# Mutating a minibinder against a Klebsiella RtcR family protein

Target, an RNA repair transcriptional activator of the RtcR family from Klebsiella pneumoniae (possibly a single domain): MMKRSVAIGLSAAHLNRAGRGAARGKKGRASIGLCQQPALLTGRLELIRGNDARDLGLAERIRADIAAVSPHTEVRLQQMELRNPWDFEEVYGALHDFVSAYPFDTEREDYLVHITTGTHVAQICWFLLTEARYLPARLVQTSPSRRK

Starting minibinder, 65 residues: MSKKELLAALAEKISEVIDKNFGGGDVHIISNSEYTSIMREAVEKFSPSERKLFEAVLKFLEELR

Predicted starting complex, target first:
Amino acid sequence: MMKRSVAIGLSAAHLNRAGRGAARGKKGRASIGLCQQPALLTGRLELIRGNDARDLGLAERIRADIAAVSPHTEVRLQQMELRNPWDFEEVYGALHDFVSAYPFDTEREDYLVHITTGTHVAQICWFLLTEARYLPARLVQTSPSRRK
Amino acid sequence: MSKKELLAALAEKISEVIDKNFGGGDVHIISNSEYTSIMREAVEKFSPSERKLFEAVLKFLEELR
């Protein structure tokens, strides 16, 4: 029996390791790249975005780009407020609240959490949540096909 | 250095180790044990006093197993 693959990840708009998005580290490209991976066959992406209009606009653009390259991937936009994405306690609490409210269905779905997007604090928080079993997911890292 | 600053530095070092080990491929599913090994490698780049701060985090992770 093949379970539907569901990925969960932060949009690059509000959590960016490099700060500014150059074209090569452009916000959201990692999420698009995730959905292009034939080995993953992502059926749904829970794309967590920030609450302001700029964050929504970026998330909508990511969703449109994914629709163009992976039309079978359902993209759901999810909101999360992070005032300081480098604050460990705030990020852990916000991610914990999100996964606690999420209706996981592990009988029908396999979950991957995309640790590539967001800050390095968020990456550790995703790991801690999976290790603590609050998040029934495996970690997935994607590399942009950068030439630099 | 504060606890928050040390955790941020640890996360940055972990990201460097991940990039080194996985930067050549397109996608990697990382097991929790692999991530823990990566974290331990990253922690070794810090001074003994800084590593003491991280020991509570690592012990917490061991207890969650």

The site had a helical face, including target Phe88, His120, Gln123, Ile124, Phe127 and Glu131, beside an exposed strand running from Arg138 to Thr142. The binder laid its three helices against that face and paired its own short strand with the target's. All structures and binding effects described here were computed, not measured at the bench.

## Variant 1: Ile18Trp and Tyr35Arg

With Ile18Trp and Tyr35Arg, predicted affinity fell below that of the starting design. Binder Ile18, in helix 1, had rested on target Gln141. Binder Tyr35, in helix 2, had hydrogen-bonded to target Gln123 and packed against Phe127 and Leu139. The variant could not be placed reliably, so either added bulk at 18 or a charge replacing the ring at 35 could have been responsible.

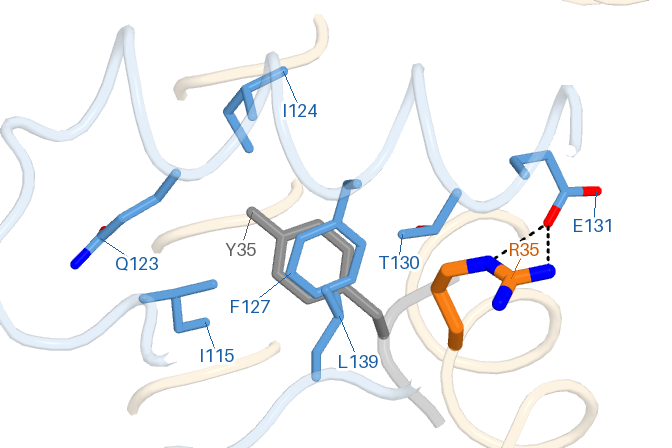
Tyr35Arg near target Gln123, Phe127 and Leu139, with the old side chain gray, the new one orange and target residues blue. Throughout, dashed lines are the polar contacts of just the one model drawn; the discussion ignores those that don't recur across predictions.

## Variant 2: Ala11Ile and Val27Ile

The model suggested that Ala11Ile with Val27Ile left affinity lower than before. Binder Ala11, in helix 1, had touched target His120 and Ile124, while Val27, on the binder's strand, had sat against target Gln37, Leu40 and Thr142. Both side chains grew, so crowding was plausible, but no dependable complex emerged to show where.

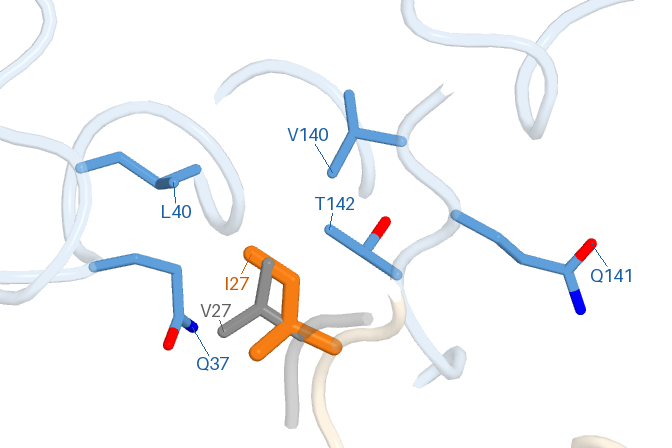
Val27Ile beside target Gln37, Leu40 and Thr142.

## Variant 3: Ala11Val

After Ala11Val alone, the binder likely bound about as before. Valine kept the contacts with target His120 and Ile124 and also reached Gln123. Elsewhere, binder Asp19 gained a hydrogen bond to target Ser143. The extra contacts brought no clear benefit, and the starting design remained the current lead.

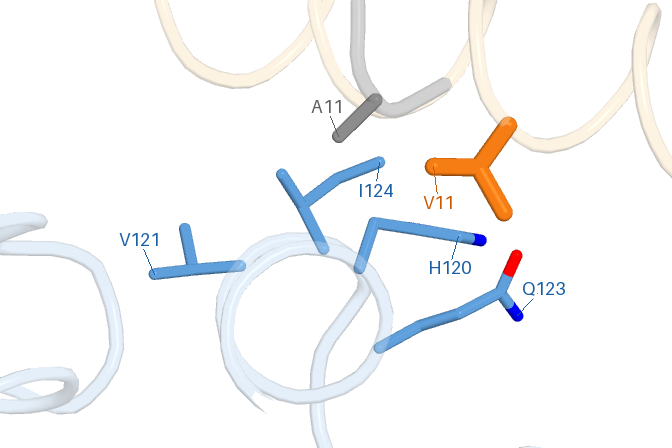
Ala11Val among target His120, Gln123 and Ile124.

## Variant 4: Lys4Asn

Carrying Lys4Asn, the binder improved in predicted binding and became the current lead. Lys4, early in helix 1, had formed a salt bridge with target Asp87. Asparagine instead packed against target Trp86 and Asp87 and hydrogen-bonded to Asp87 and the backbone of Phe88. Farther along the helix, binder Glu12 met target His120, while Ser15 and Asp19 hydrogen-bonded to target Gln123 and Gln141, respectively. The short amide may have seated the helix better than the flexible lysine had.

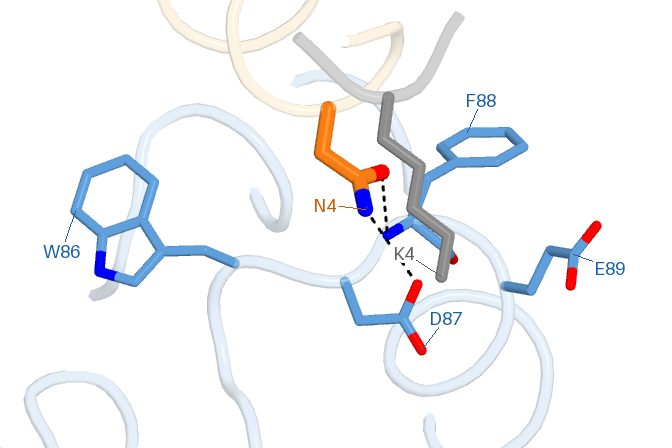
Lys4Asn next to target Trp86, Asp87 and Phe88.

## Variant 5: Asp26Ser and Ile30Pro

In silico, Asp26Ser with Ile30Pro lowered affinity sharply. Binder Asp26, in the loop before the strand, and Ile30, within it, had made backbone hydrogen bonds with target Ser143 and Leu139, respectively. The model found no convincing arrangement for this variant. Proline lacks a backbone NH and distorts strands, making it the likelier culprit, although it was not tested alone.

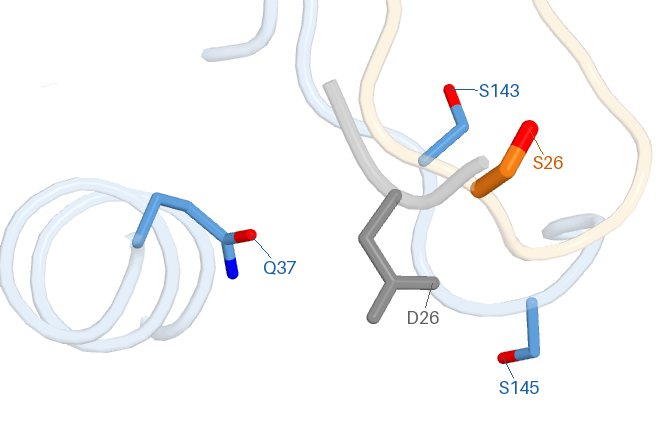
Asp26Ser near target Gln37 and Ser143.

## Variant 6: Asp26Ser and His28Lys

With Asp26Ser and His28Lys, affinity was expected to increase, and both mutations were carried forward. Binder Ser26 kept the backbone bond to target Ser143 and added a hydrogen bond to Gln37. Binder Lys28 paired with the backbone of target Gln141 just as histidine had. The new bond may have helped, but the two contributions could not be separated. Serine's acceptability here strengthened the case against proline in the previous variant.

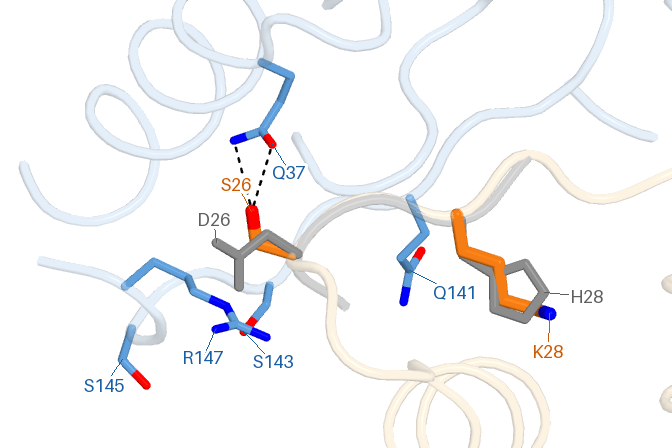
Asp26Ser and His28Lys alongside target Gln37, Gln141 and Ser143.

## Variant 7: Glu12Val

The model suggested that Glu12Val left affinity roughly where it was. Both side chains at this helix 1 position leaned on target His120, so that contact apparently did not need a negative charge. Binder Asn4 lost its packing against target Trp86 without evident cost. The current lead kept Glu12.

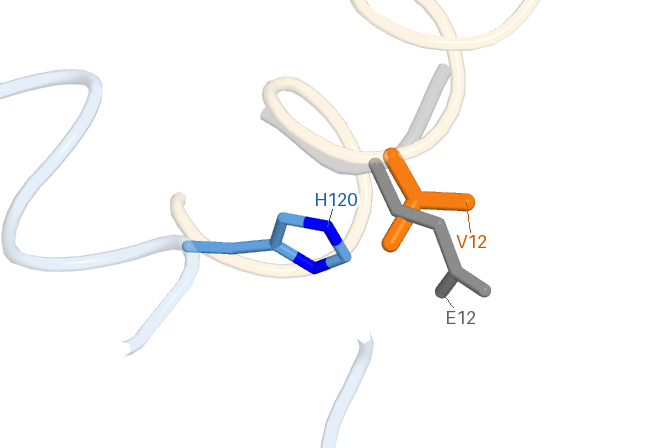
Glu12Val beside target His120.

## Variant 8: Lys3Met and Ile14Gly

After Lys3Met and Ile14Gly, the binder likely bound much more loosely. Binder Lys3 had formed a salt bridge with target Glu89, and Ile14 had only grazed Gln123. Neither replacement held a lasting contact, and binder Met39 came away from target Phe127. Glycine may have destabilized helix 1 or left a cavity where isoleucine had been, though its effect was not isolated.

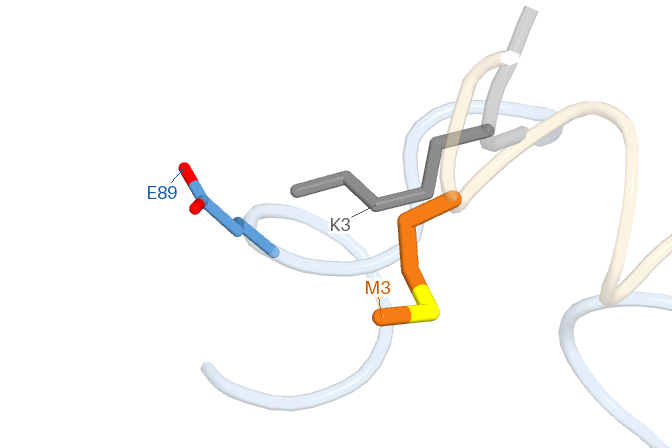
Lys3Met near target Glu89.

## Variant 9: Ile14Tyr

Carrying Ile14Tyr, the binder was severely impaired in predicted binding relative to the current lead. Tyrosine packed more fully against target Gln123, but binder Asn4 lost target Trp86 and binder Glu12 lost His120. The large ring may have displaced helix 1. Together with the glycine variant, this suggested that position 14 needed a medium-sized hydrophobic side chain.

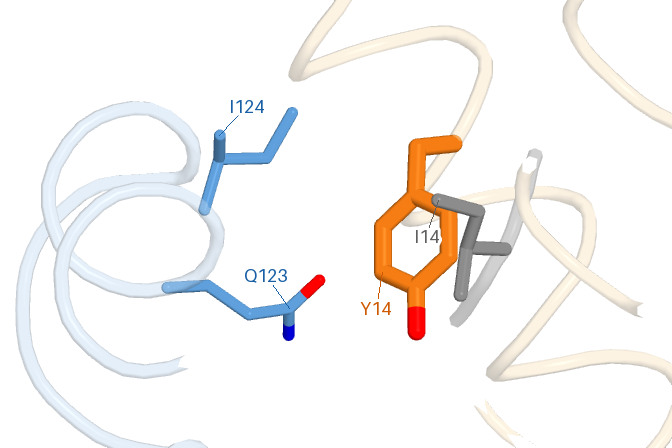
Ile14Tyr beside target Gln123 and Ile124.

## Variant 10: Asn4Gly and Ala8Ile

In silico, Asn4Gly with Ala8Ile reduced affinity. Glycine gave up all of binder Asn4's contacts with target Trp86, Asp87 and Phe88. One helical turn along, binder Ile8 kept alanine's contact with target Trp86 and added Val121. The new packing may have failed to make up for the lost hydrogen bonds, or the isoleucine may itself have fitted poorly.

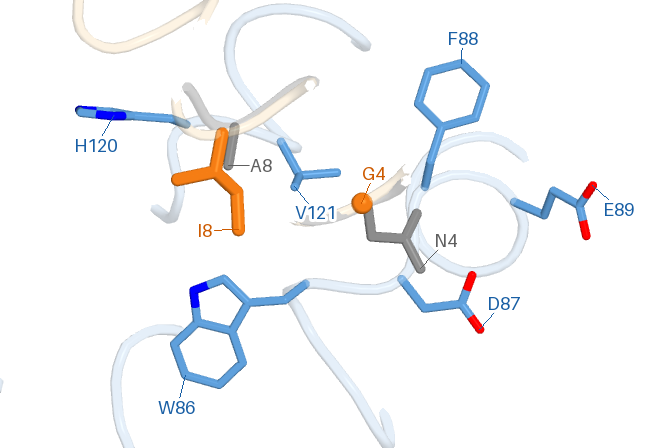
Asn4Gly and Ala8Ile near target Trp86, Asp87, Phe88 and Val121.

## Variant 11: Lys28Ile

With Lys28Ile, predicted affinity dropped steeply. The backbone bond from binder position 28 to target Gln141 survived, while the distant binder Asn4 lost its packing on target Trp86 and its hydrogen bond to Asp87. The local contacts did not explain so large a loss. A polar side chain, such as histidine or lysine, may simply have suited this position better.

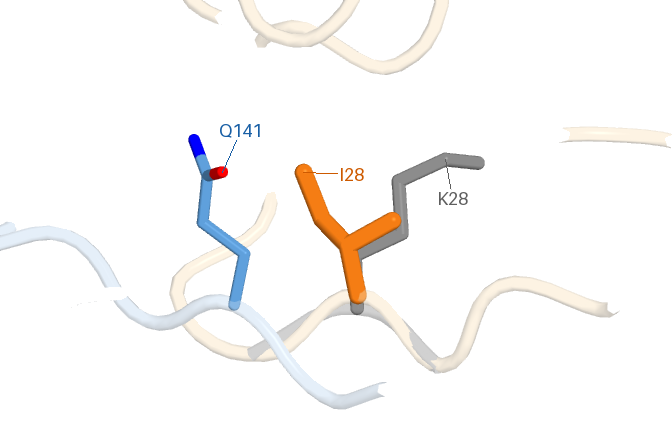
Lys28Ile opposite target Gln141.

## Variant 12: Asn4Glu and Tyr35Phe

The model suggested that Asn4Glu with Tyr35Phe left affinity far lower than before, and it produced no trustworthy complex. Glutamate at binder position 4 would have brought a negative charge near target Asp87, where asparagine had hydrogen-bonded. Phenylalanine at 35 kept the ring but lacked the hydroxyl for bonding to target Gln123. Either change could have contributed.

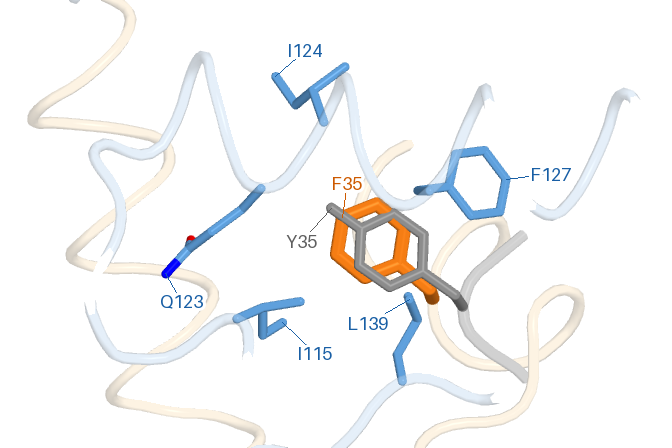
Tyr35Phe among target Gln123, Phe127 and Leu139.

## Variant 13: Asn32Tyr and Phe60Met

After Asn32Tyr and Phe60Met, the binder likely bound far more weakly, and its position on the target was uncertain. Binder Asn32, in helix 2, had packed on target Phe127 and hydrogen-bonded to Thr130 and Glu131, an arrangement that bulky tyrosine might not reproduce. Binder Phe60, in helix 3, had no persistent target contact, so any effect there was probably on the binder's own fold.

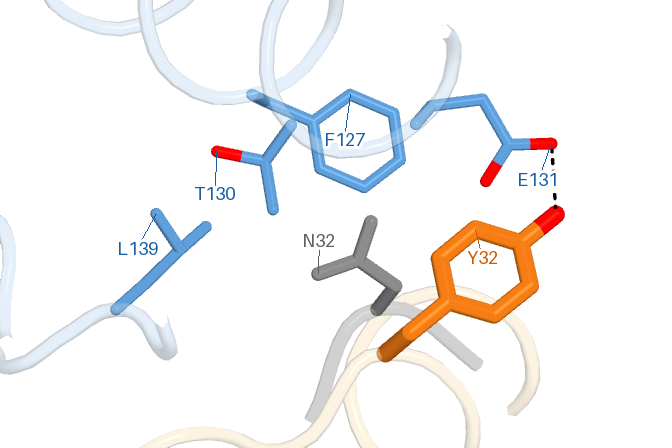
Asn32Tyr near target Phe127, Thr130 and Glu131.

## Variant 14: Leu7Ile and Ala11Gly

Carrying Leu7Ile and Ala11Gly, the binder improved in predicted binding and became the current lead. Binder Ile7 packed on target Phe88 and Ile124, as leucine had. Binder Gly11 traded alanine's packing on target His120 and Ile124 for a backbone hydrogen bond to Gln123. Binder Leu61 also met target Phe127, while Asn4 left target Trp86. Removing the methyl group may have let helix 1 approach more closely. That would fit the lack of benefit from larger residues at 11, but neither mutation was tested alone.

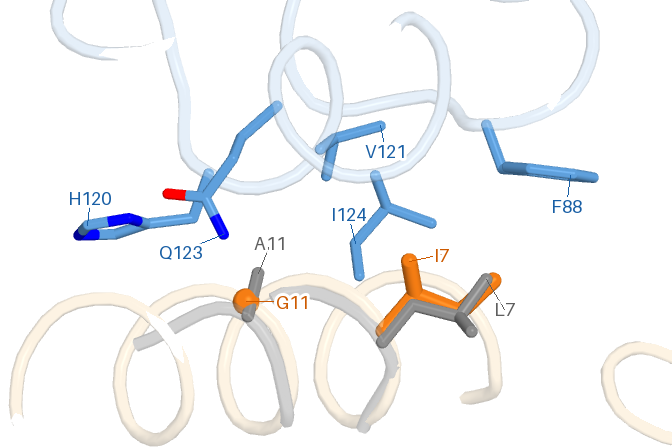
Leu7Ile and Ala11Gly against target Phe88, His120, Gln123 and Ile124.

## Variant 15: Ser15Leu and Asp19Leu

In silico, Ser15Leu with Asp19Leu barely altered affinity, and neither was kept. These helix 1 residues had hydrogen-bonded to target Gln123 and Gln141, respectively. Binder Leu15 only brushed target His120, Gln123 and Gln141, and Leu19 lightly touched Gln141 and Pro144. The hydrogen bonds were apparently dispensable, or the light packing offset their loss.

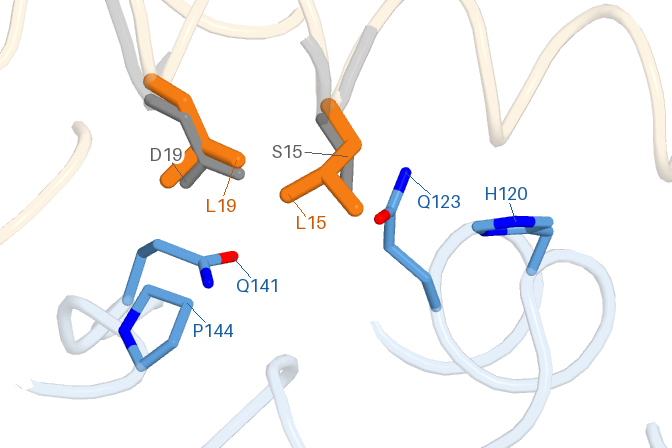
Ser15Leu and Asp19Leu near target His120, Gln123, Gln141 and Pro144.

## Variant 16: Tyr35Gln

With Tyr35Gln, affinity was expected to decrease greatly. Binder Tyr35 had packed among target Gln123, Ile124, Phe127 and Leu139 and hydrogen-bonded to Gln123. Glutamine still touched Phe127 and Leu139, but bonded instead to Thr130 and the backbone of Phe127. Helix 1 contacts shifted too: binder Ile14 gained target Ile124 and Phe127, while Ile7, Gly11 and Asp19 lost their respective links to target Ile124, Gln123 and Gln141. This single mutation suggested that the pocket needed tyrosine's combination of ring and hydroxyl, consistent with the arginine and phenylalanine variants.

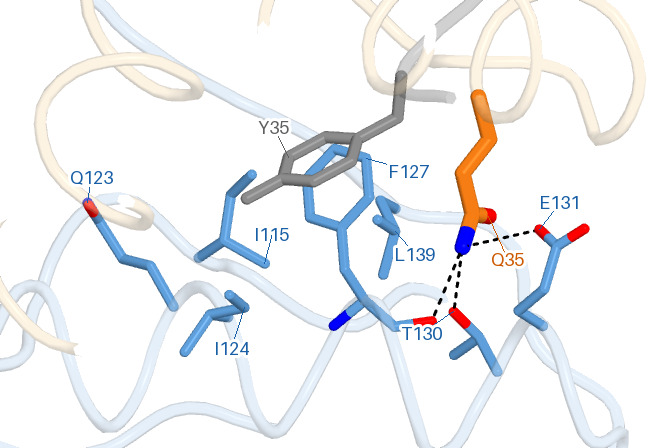
Tyr35Gln among target Gln123, Ile124, Phe127, Thr130 and Leu139.

## Variant 17: Lys3Phe

The model suggested that Lys3Phe left affinity higher than before, and the mutation was kept. Binder position 3 exchanged its salt bridge with target Glu89 for packing on Phe88. Binder Ile7, Ile14 and Asn32 gained packing on target Val121, Ile124 and Thr130, respectively, while Leu61 and Leu64 lost target Phe127 and Ala132. Ring-against-ring packing probably outweighed the salt bridge, whereas methionine had found no stable partner here. The earlier Lys3Met and Ile14Gly result was therefore unlikely to reflect the lost bridge alone.

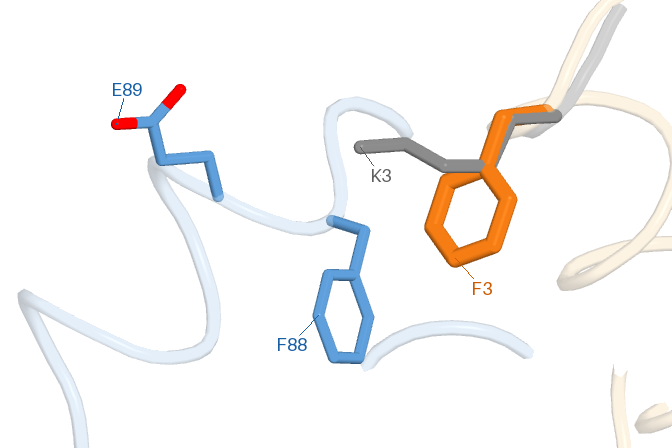
Lys3Phe beside target Phe88 and Glu89.

## The final design

The best design overall carried Lys3Phe, Lys4Asn, Leu7Ile, Ala11Gly, Asp26Ser and His28Lys. It was predicted to bind far better than the starting design, with a confidently modelled interface.

Final sequence: MSFNELIAALGEKISEVIDKNFGGGSVKIISNSEYTSIMREAVEKFSPSERKLFEAVLKFLEELR

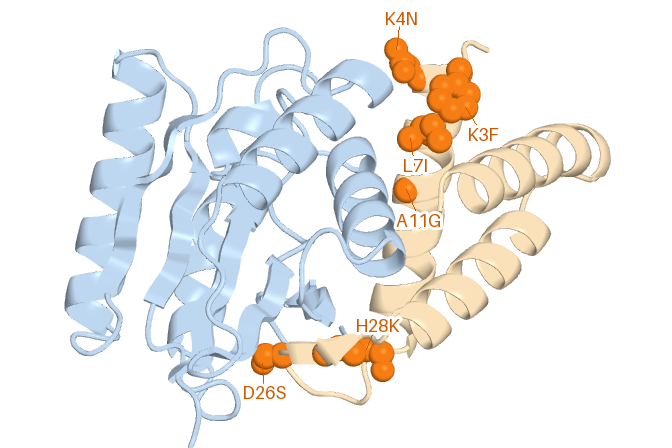
The final complex, with the target pale blue, the binder pale orange and side chains that differ from the start as orange spheres.

## What this target wants from a binder

The predictions favored hydrophobic cover for target Phe88, supplied by an aromatic ring at binder position 3 and aliphatic side chains at 7, 61 and 64. At binder position 4, they favored asparagine, whose short amide reached the backbone of target Phe88. Helix 1 did best with a small residue at 11 and isoleucine at 14, near target Gln123 and Ile124, while 12, 15 and 19 tolerated hydrophobic replacements.

Along the target's exposed strand, they favored intact backbone pairing through binder positions 26, 28 and 30, with serine and lysine together at 26 and 28, and Val27 and Ile29 providing hydrophobic packing. In helix 2, they favored keeping binder Tyr35 among target Gln123, Phe127 and Leu139, and the small, polar Asn32 beside target Thr130.

The clearest changes to avoid, each predicted on its own to weaken binding greatly, were tyrosine at binder position 14, isoleucine at 28 and glutamine at 35. Paired mutations also cast suspicion on proline in the strand, glycine or glutamate at 4, glycine at 14, and added bulk at 18, 27 or 32.